Mutations in a minibinder against Escherichia coli YifN

The target, putative uncharacterized protein YifN: MAINFSPKVGEILECNFGNYPVSQNGPFSTTYYDGRIPPEMIKNRLVVVLNGKINGNACIVVPLSTTRDQDKLKRGMHVEIASNVINDLQFFDQQIRWAKADLVQQVSRNRLNRARTYRGYLNQCLPHELVADIQRAVIKSINAISLIN

The starting binder, 77 residues long: SEEFMRRIEAAKRRKQANIDHNKAVYFRDMRELLRRGGSPSPAAIREIVETLQHDLEMIEQGFGDRLTRIYEDEARQ

Co-folded model of the target and the binder:
């Protein structure tokens, strides 16, 4: 169920990035969530919110991934999140994740859900230092680090 | 290997346990909605149904992700 509130900066949510379209005679089979073209991100993933309110019903998010990319880490475009930072979730195992700041993007709140725990829903923001690291990685990903000296 | 098969079976058990748990939550929530008297709104019913649908999709995705990791670990031998 999509969220009906403005999420906080640093809040961890689930995002439905949709899927690639089926190439058969069903171009109109694309739902509201689908229509992704490779290599755009797909599937339901954890995200961190960097802006909870833009132009009404849209947010800016950075997706989290369980795939380590050494080049992007060296270039400062990805940020490691230790396995114990995000509380236990029903559908996402505790493990090391990386915030892929070079994949920062606007999404509709209709793509965003609260992440399910065994007792209810996650209500958690990342630590401020980690959010700042992710924000800096976004600035680096757009080649703008010199603008903040 | 014996550890590989053990991990596969554990992933299957976890999938089934999650299915059973989330179905139980669905039936409990639906019973509570229907017991409150009056006619429950179509929106309230839809919300409970869509929650279970999403949970089942997430259970399937999580199972697939665990299998992928198990196979990747085995191939790294």
């Amino acid at each position: 169920m999509a969220i009906n509130f403005s999420p906080k900066v640093g809040e961890i949510l689930e995002c439905n990035f949709g899927n690639y379209p089926v190439s058969q005679n069903g171009p109109f089979s694309t739902t509201y969530y689908d229509g992704r073209i490779p290599p755009e991100m797909i599937k339901n993933r954890l995200v961190v919110v960097l802006n909870g309110k833009i132009n009404g019903n849209a947010c800016i998010v950075v997706p989290l991934s369980t795939t380590r990319d050494q080049d992007k880490l060296k270039r400062g475009m990805h940020v490691e999140i230790a396995s114990n930072v995000i509380n236990d979730l029903q559908f996402f195992d505790q493990q090391i994740r990386w915030a892929k700041a070079d994949l920062v993007q606007q999404v509709s709140r209709n793509r965003l859900n609260r992440a399910r725990t065994y007792r209810g829903y996650l209500n958690q923001c990342l630590p401020h230092e980690l959010v700042a690291d992710i924000q800096r990685a976004v600035i680096k990903s757009i080649n703008a680090i010199s603008l903040i000296n | 290997s014996e550890e590989f098969m053990r991990r596969i079976e554990a992933a299957k058990r976890r999938k089934q346990a999650n299915i059973d748990h989330n179905k139980a939550v669905y039936f409990r929530d639906m019973r509570e909605l229907l017991r409150r008297g009056g006619s429950p709104s179509p929106a309230a019913i839809r919300e409970i149904v869509e929650t279970l649908q999403h949970d089942l999709e997430m259970i399937e995705q999580g199972f697939g992700d665990r299998l992928t990791r198990i196979y990747e670990d085995e191939a790294r031998q």

The site on the target consists mostly of loops, with Glu14 and Asn44 contributed by strands. It offers the aromatic rings of Phe91, Phe92 and Tyr118 among polar and charged side chains, including Lys43, Gln90, Asp93 and Arg116. The binder meets it with helices 1 and 2. Every structure and outcome here is computed, not measured.

1. Binder Glu47 rests on target Met1, binder Met58 on target Glu14, Asn44, Phe91 and Phe92, and binder Arg66 pairs with target Asp93. Do Glu47 to Trp, Met58 to Arg and Arg66 to Asn together help, hurt or make no difference? They hurt predicted binding badly. No reliable pose emerges. Burying a charge at 58 and removing a salt bridge are plausible causes, but the mutations cannot be separated.

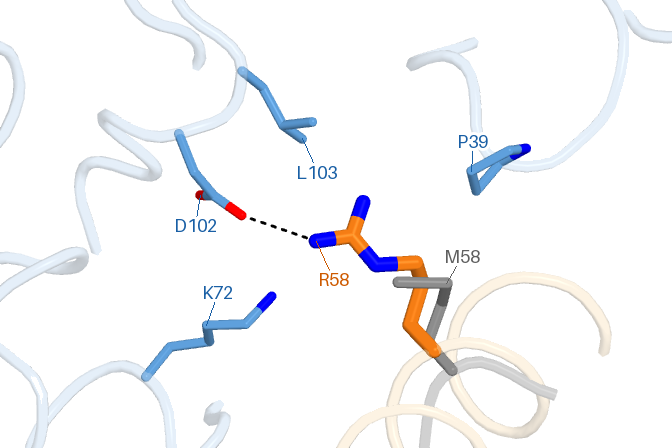
Met58 to Arg, with the old binder laid onto the new pose, the old side chain gray, the new one orange, and target Pro39, Lys72, Asp102 and Leu103 blue. Dashes in these pictures mark polar contacts in a single prediction; the text counts only contacts that most of the models share.

2. Binder Ile59 lies against target Phe91, while binder Ala17 and Leu52 have no lasting target contact. Do Ala17 to His, Leu52 to Phe and Ile59 to Ala impair binding? No, predicted binding improves greatly, and all three enter the running best. Binder His17 and His21 now pack against target Tyr118, with His21 also hydrogen bonding to its backbone. Binder Ala59 and Asn18 touch target Phe91, while binder Phe52 finds no partner. Helix 1 may be better seated, though no single mutation can take the credit.

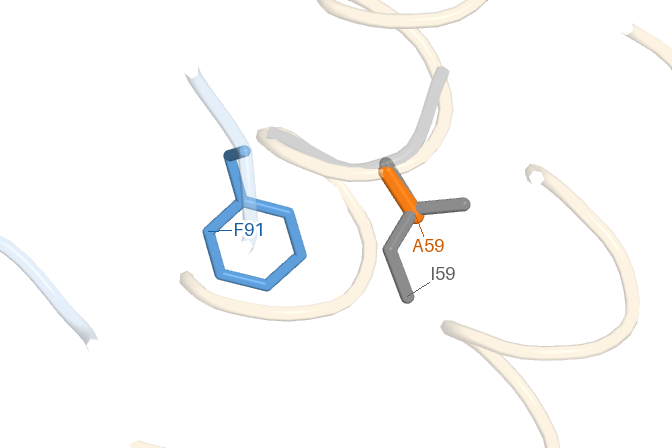
Ile59 to Ala, beside target Phe91.

3. Binder Glu9 sits in helix 1, away from the target. Does the Glu9 to Ala variant outperform the running best? No, they are predicted to perform alike, and the mutation is set aside. Alanine makes no contact either, which probably explains the tie.

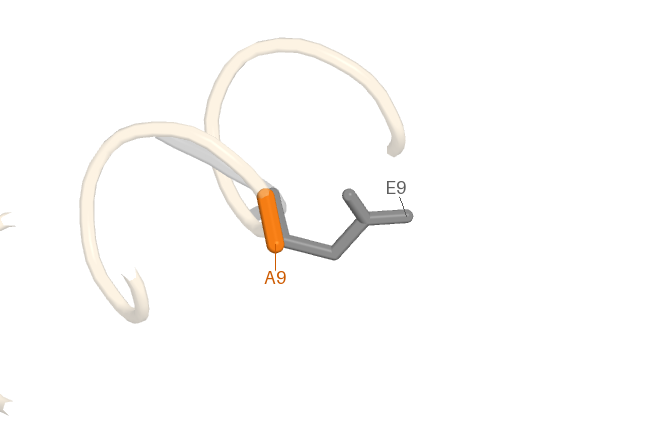
Glu9 to Ala, with no target residue near enough to draw.

4. Binder Thr51 grazes target Arg116 and Tyr121, and binder Met58 nestles among target Glu14, Asn44, Phe91 and Phe92. Do Thr51 to Asp and Met58 to Trp compromise binding? Yes, predicted binding suffers severely. The binder's placement becomes uncertain. A rigid indole may not fit where flexible methionine does, although this pair alone cannot assign blame.

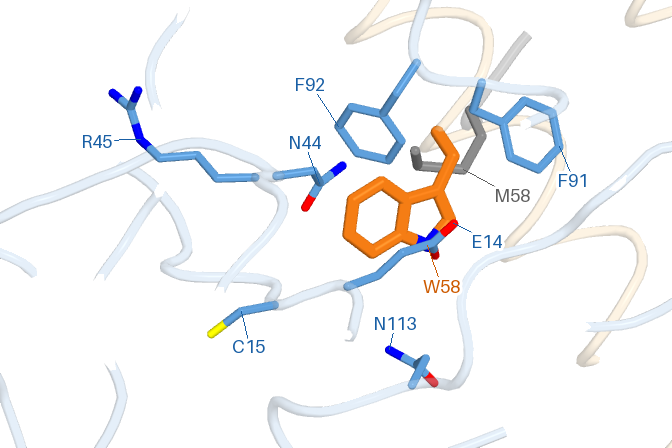
Met58 to Trp, among target residues including Glu14, Asn44, Phe91 and Phe92.

5. Does Thr51 to Val, at the helix 2 position that skims target Arg116 and Tyr121, help, hurt or change nothing? It is predicted to be neutral and is not kept. Binder Val51 and His54 gain contact with target Met1 as binder Glu47 loses it, perhaps an even trade.

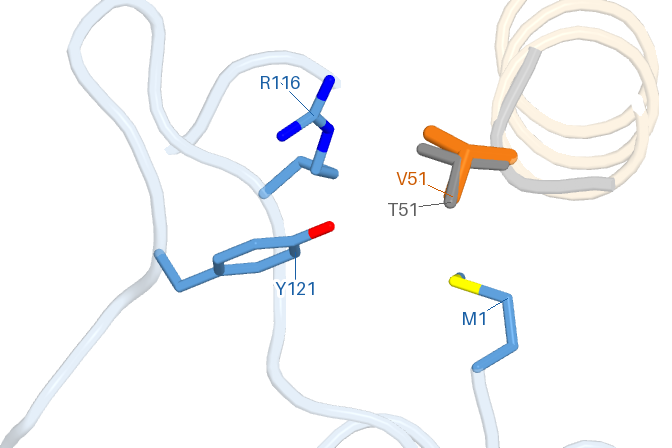
Thr51 to Val, near target Met1, Arg116 and Tyr121.

6. Binder His21 leans on target Tyr118 and hydrogen bonds to its backbone. Does His21 to Val impair binding? Yes, predicted binding is impaired. Valine keeps the packing, but its side chain cannot hydrogen bond, which likely accounts for the loss.

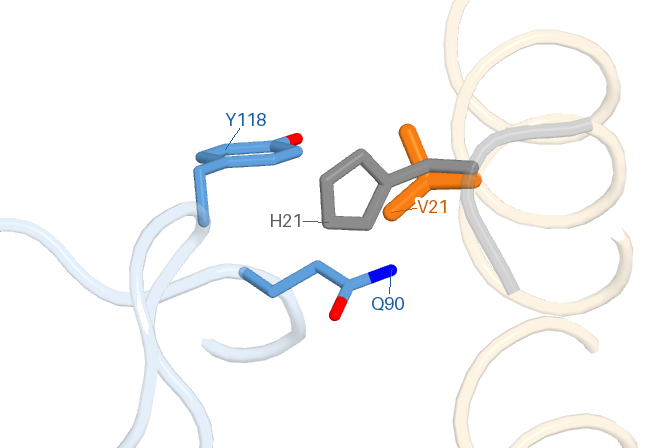
His21 to Val, beside target Gln90 and Tyr118.

7. Binder Phe27, in helix 1, has no regular partner on the target. Does the Phe27 to Ala variant outperform the running best? Yes, slightly, in the prediction, and it is carried forward. Alanine has no partner either, so the contacts do not explain the gain.

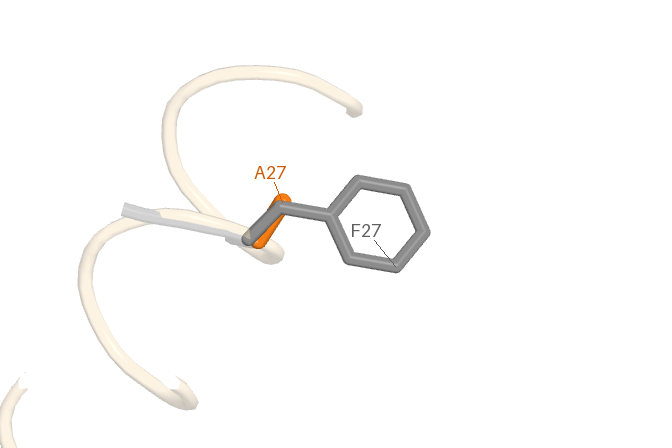
Phe27 to Ala, with no target residue in drawing range.

8. Binder Asn22 hydrogen bonds to target Gln90, and binder Ile19 stays clear. Binder Gln61 touches target Lys43 and Asn44, hydrogen bonding to the latter. Do Ile19 to Val, Asn22 to Ala and Gln61 to Glu compromise binding? Yes, modelled binding is far worse. Glu61 retains the hydrogen bonds but stops packing on target Asn44, and neither Val19 nor Ala22 engages the target. Binder Arg14 and His17 also lose hold of target Tyr118, suggesting that the combination loosens helix 1.

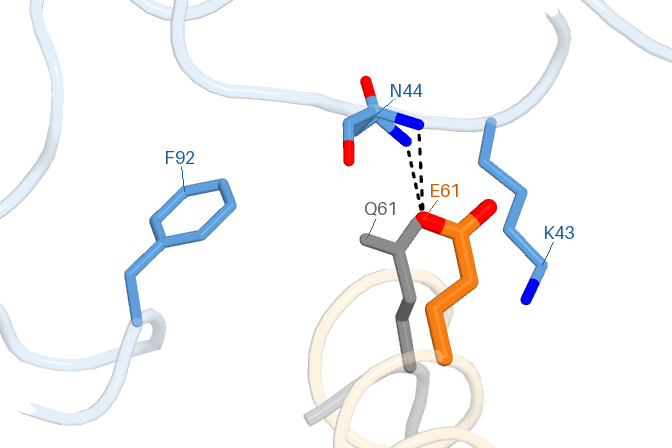
Gln61 to Glu, near target Lys43, Asn44 and Phe92.

9. Binder His21 hydrogen bonds to the backbone of target Tyr118, and binder His54 to target Glu14. Are His21 to Trp and His54 to Leu helpful, harmful or neutral? The pair is predicted to be slightly harmful. Trp21 still lies on target Tyr118, while Leu54 only brushes target Asn44 and Asn113. Both hydrogen bonds disappear, though the large ring may partly compensate.

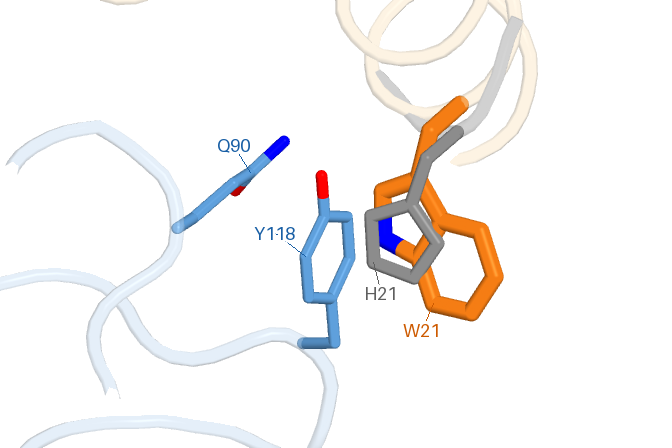
His21 to Trp, beside target Gln90 and Tyr118.

10. Binder Thr51 now lightly touches target Met1, Arg116 and Tyr121. Does Thr51 to Asp alone impair binding? No, predicted binding is left intact, and the running best stands. Aspartate packs on target Met1 and hydrogen bonds to its backbone, perhaps offsetting bonds lost by binder Arg14 and His21. This points to Met58 to Trp as the likely problem in candidate 4.

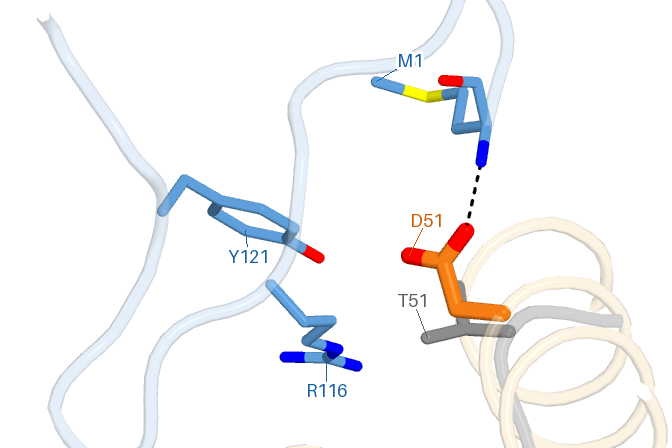
Thr51 to Asp, near target Met1, Arg116 and Tyr121.

11. In helix 2, binder Arg66 forms a salt bridge with target Asp93, and binder Arg69 hydrogen bonds to target Gln95. Does a candidate with Arg66 to Val and Arg69 to Leu outperform the running best? No, it is predicted to underperform. Val66 hardly reaches target Asp93, and Leu69 merely rests on target Gln95. Hydrocarbon seems a poor substitute for arginine on this polar patch.

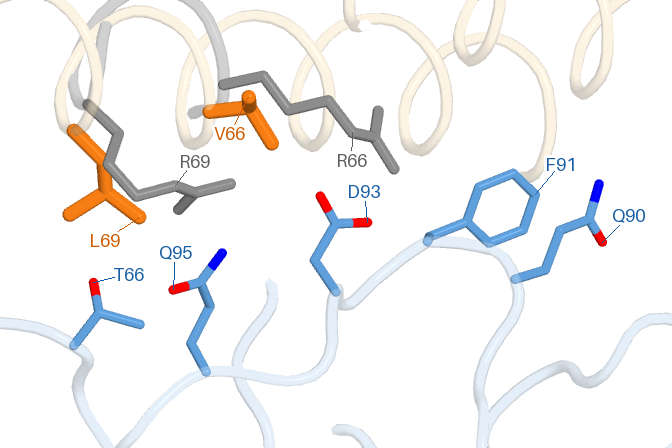
Arg66 to Val and Arg69 to Leu, with target residues including Asp93 and Gln95.

12. Binder Thr51 still just reaches target Met1, Arg116 and Tyr121. With binder Ala27 now present, does Thr51 to Val compromise binding? No, it matches the running best in the prediction and is not adopted. The similarly shaped valine makes the same faint contacts, although binder His21 loses its hydrogen bond to the target backbone.

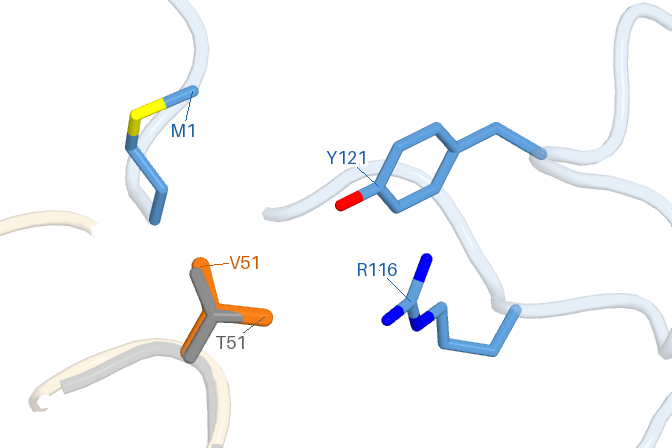
Thr51 to Val, with target Met1, Arg116 and Tyr121.

13. Binder Asn18 hydrogen bonds to target Gln90 and Tyr118 and packs against target Gln90 and Phe91. Does Asn18 to Met help, hurt or leave binding alone? It hurts predicted binding greatly. Methionine keeps only the Phe91 contact, and binder Arg14 and His17 lose target Tyr118 too. The small amide appears to organize a polar network that a longer, nonpolar chain cannot.

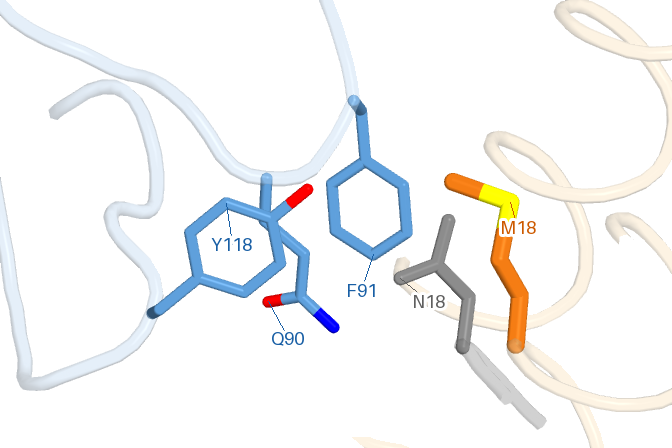
Asn18 to Met, among target Gln90, Phe91 and Tyr118.

14. Binder Glu9 is off the interface, and binder Gly62 scarcely meets target Phe91. Do Glu9 to Ala and Gly62 to Ser impair binding? No, they improve predicted binding, and both join the running best. Ser62 packs against target Phe91 and hydrogen bonds to its backbone. Serine probably supplies the gain, since Ala9 makes no contact and is neutral in candidate 3.

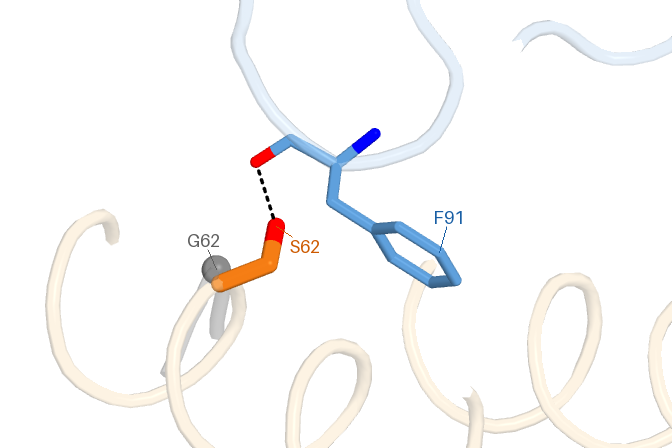
Gly62 to Ser, beside target Phe91.

15. Binder His17 sits against target Tyr118, and binder Val25 grazes target Arg116. Does a candidate with His17 to Ala and Val25 to Asn outperform the running best? No, their computed binding is alike, and neither mutation stays. Ala17 loses the contact, and Asn25 only skims target Gln90 and Arg116. Binder Arg14 now packs on target Tyr118, possibly covering for the missing ring.

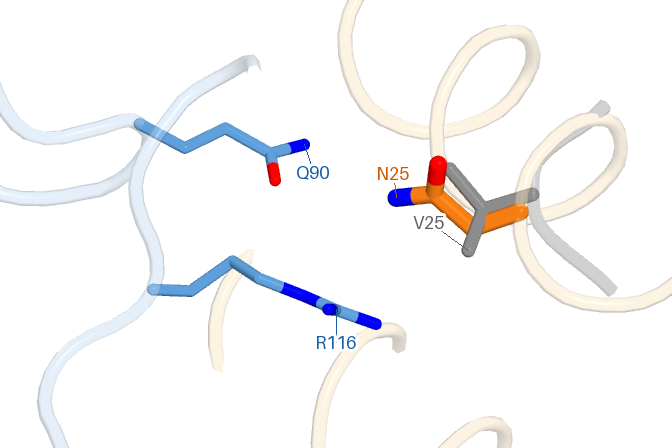
Val25 to Asn, near target Gln90 and Arg116.

16. Binder Asp55 touches target Phe91 and forms a salt bridge with target Arg116. Does Asp55 to Trp compromise binding? Yes, predicted binding falls sharply. Tryptophan contacts both residues but cannot pair charges, and binder His17, Asn18 and His21 lose interactions with target Tyr118. Both the missing charge and the added bulk may matter.

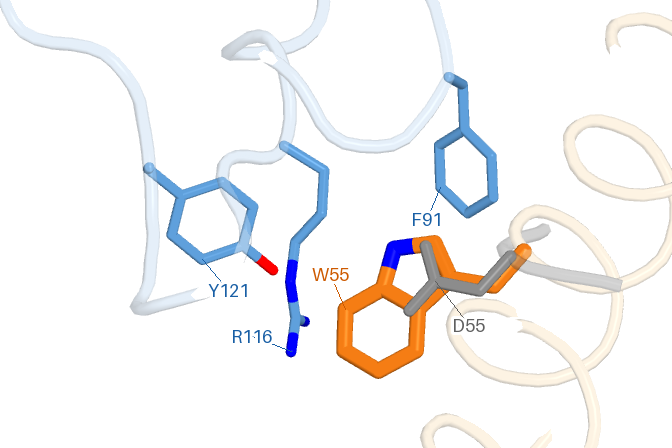
Asp55 to Trp, among target Phe91, Arg116 and Tyr121.

Candidate 14 is the best overall, with a confidently modelled interface and far better predicted binding than the start. It carries Glu9 to Ala, Ala17 to His, Phe27 to Ala, Leu52 to Phe, Ile59 to Ala and Gly62 to Ser.

Its sequence: SEEFMRRIAAAKRRKQHNIDHNKAVYARDMRELLRRGGSPSPAAIREIVETFQHDLEMAEQSFGDRLTRIYEDEARQ

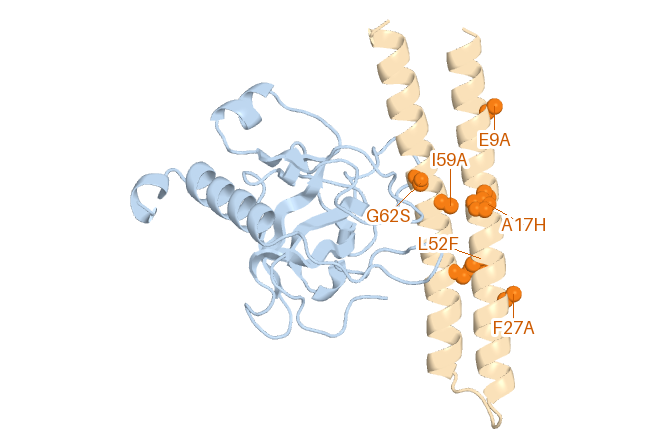
The final complex, with the target pale blue, the binder pale orange and side chains that differ from the start as orange spheres.

What does this target want from a binder? On helix 2, the predictions favor small or flexible side chains around target Phe91: methionine at 58, serine at 62 and aspartate at 55, which also pairs with target Arg116. Alanine fits at 59, though it is tested only in combination. On helix 1, they favor hydrogen bonds to target Tyr118 from asparagine at 18 and histidine at 21. Combined mutations give less direct support for binder Asn22 and Gln61, and for arginines at 66 and 69 facing target Asp93 and Gln95.

Binder positions 9 and 51 tolerate the mutations tried, as do 17 and 25 together. The predictions disfavor bulky side chains at 55 and 58, and nonpolar replacements that keep a contact but give up its hydrogen bond or salt bridge.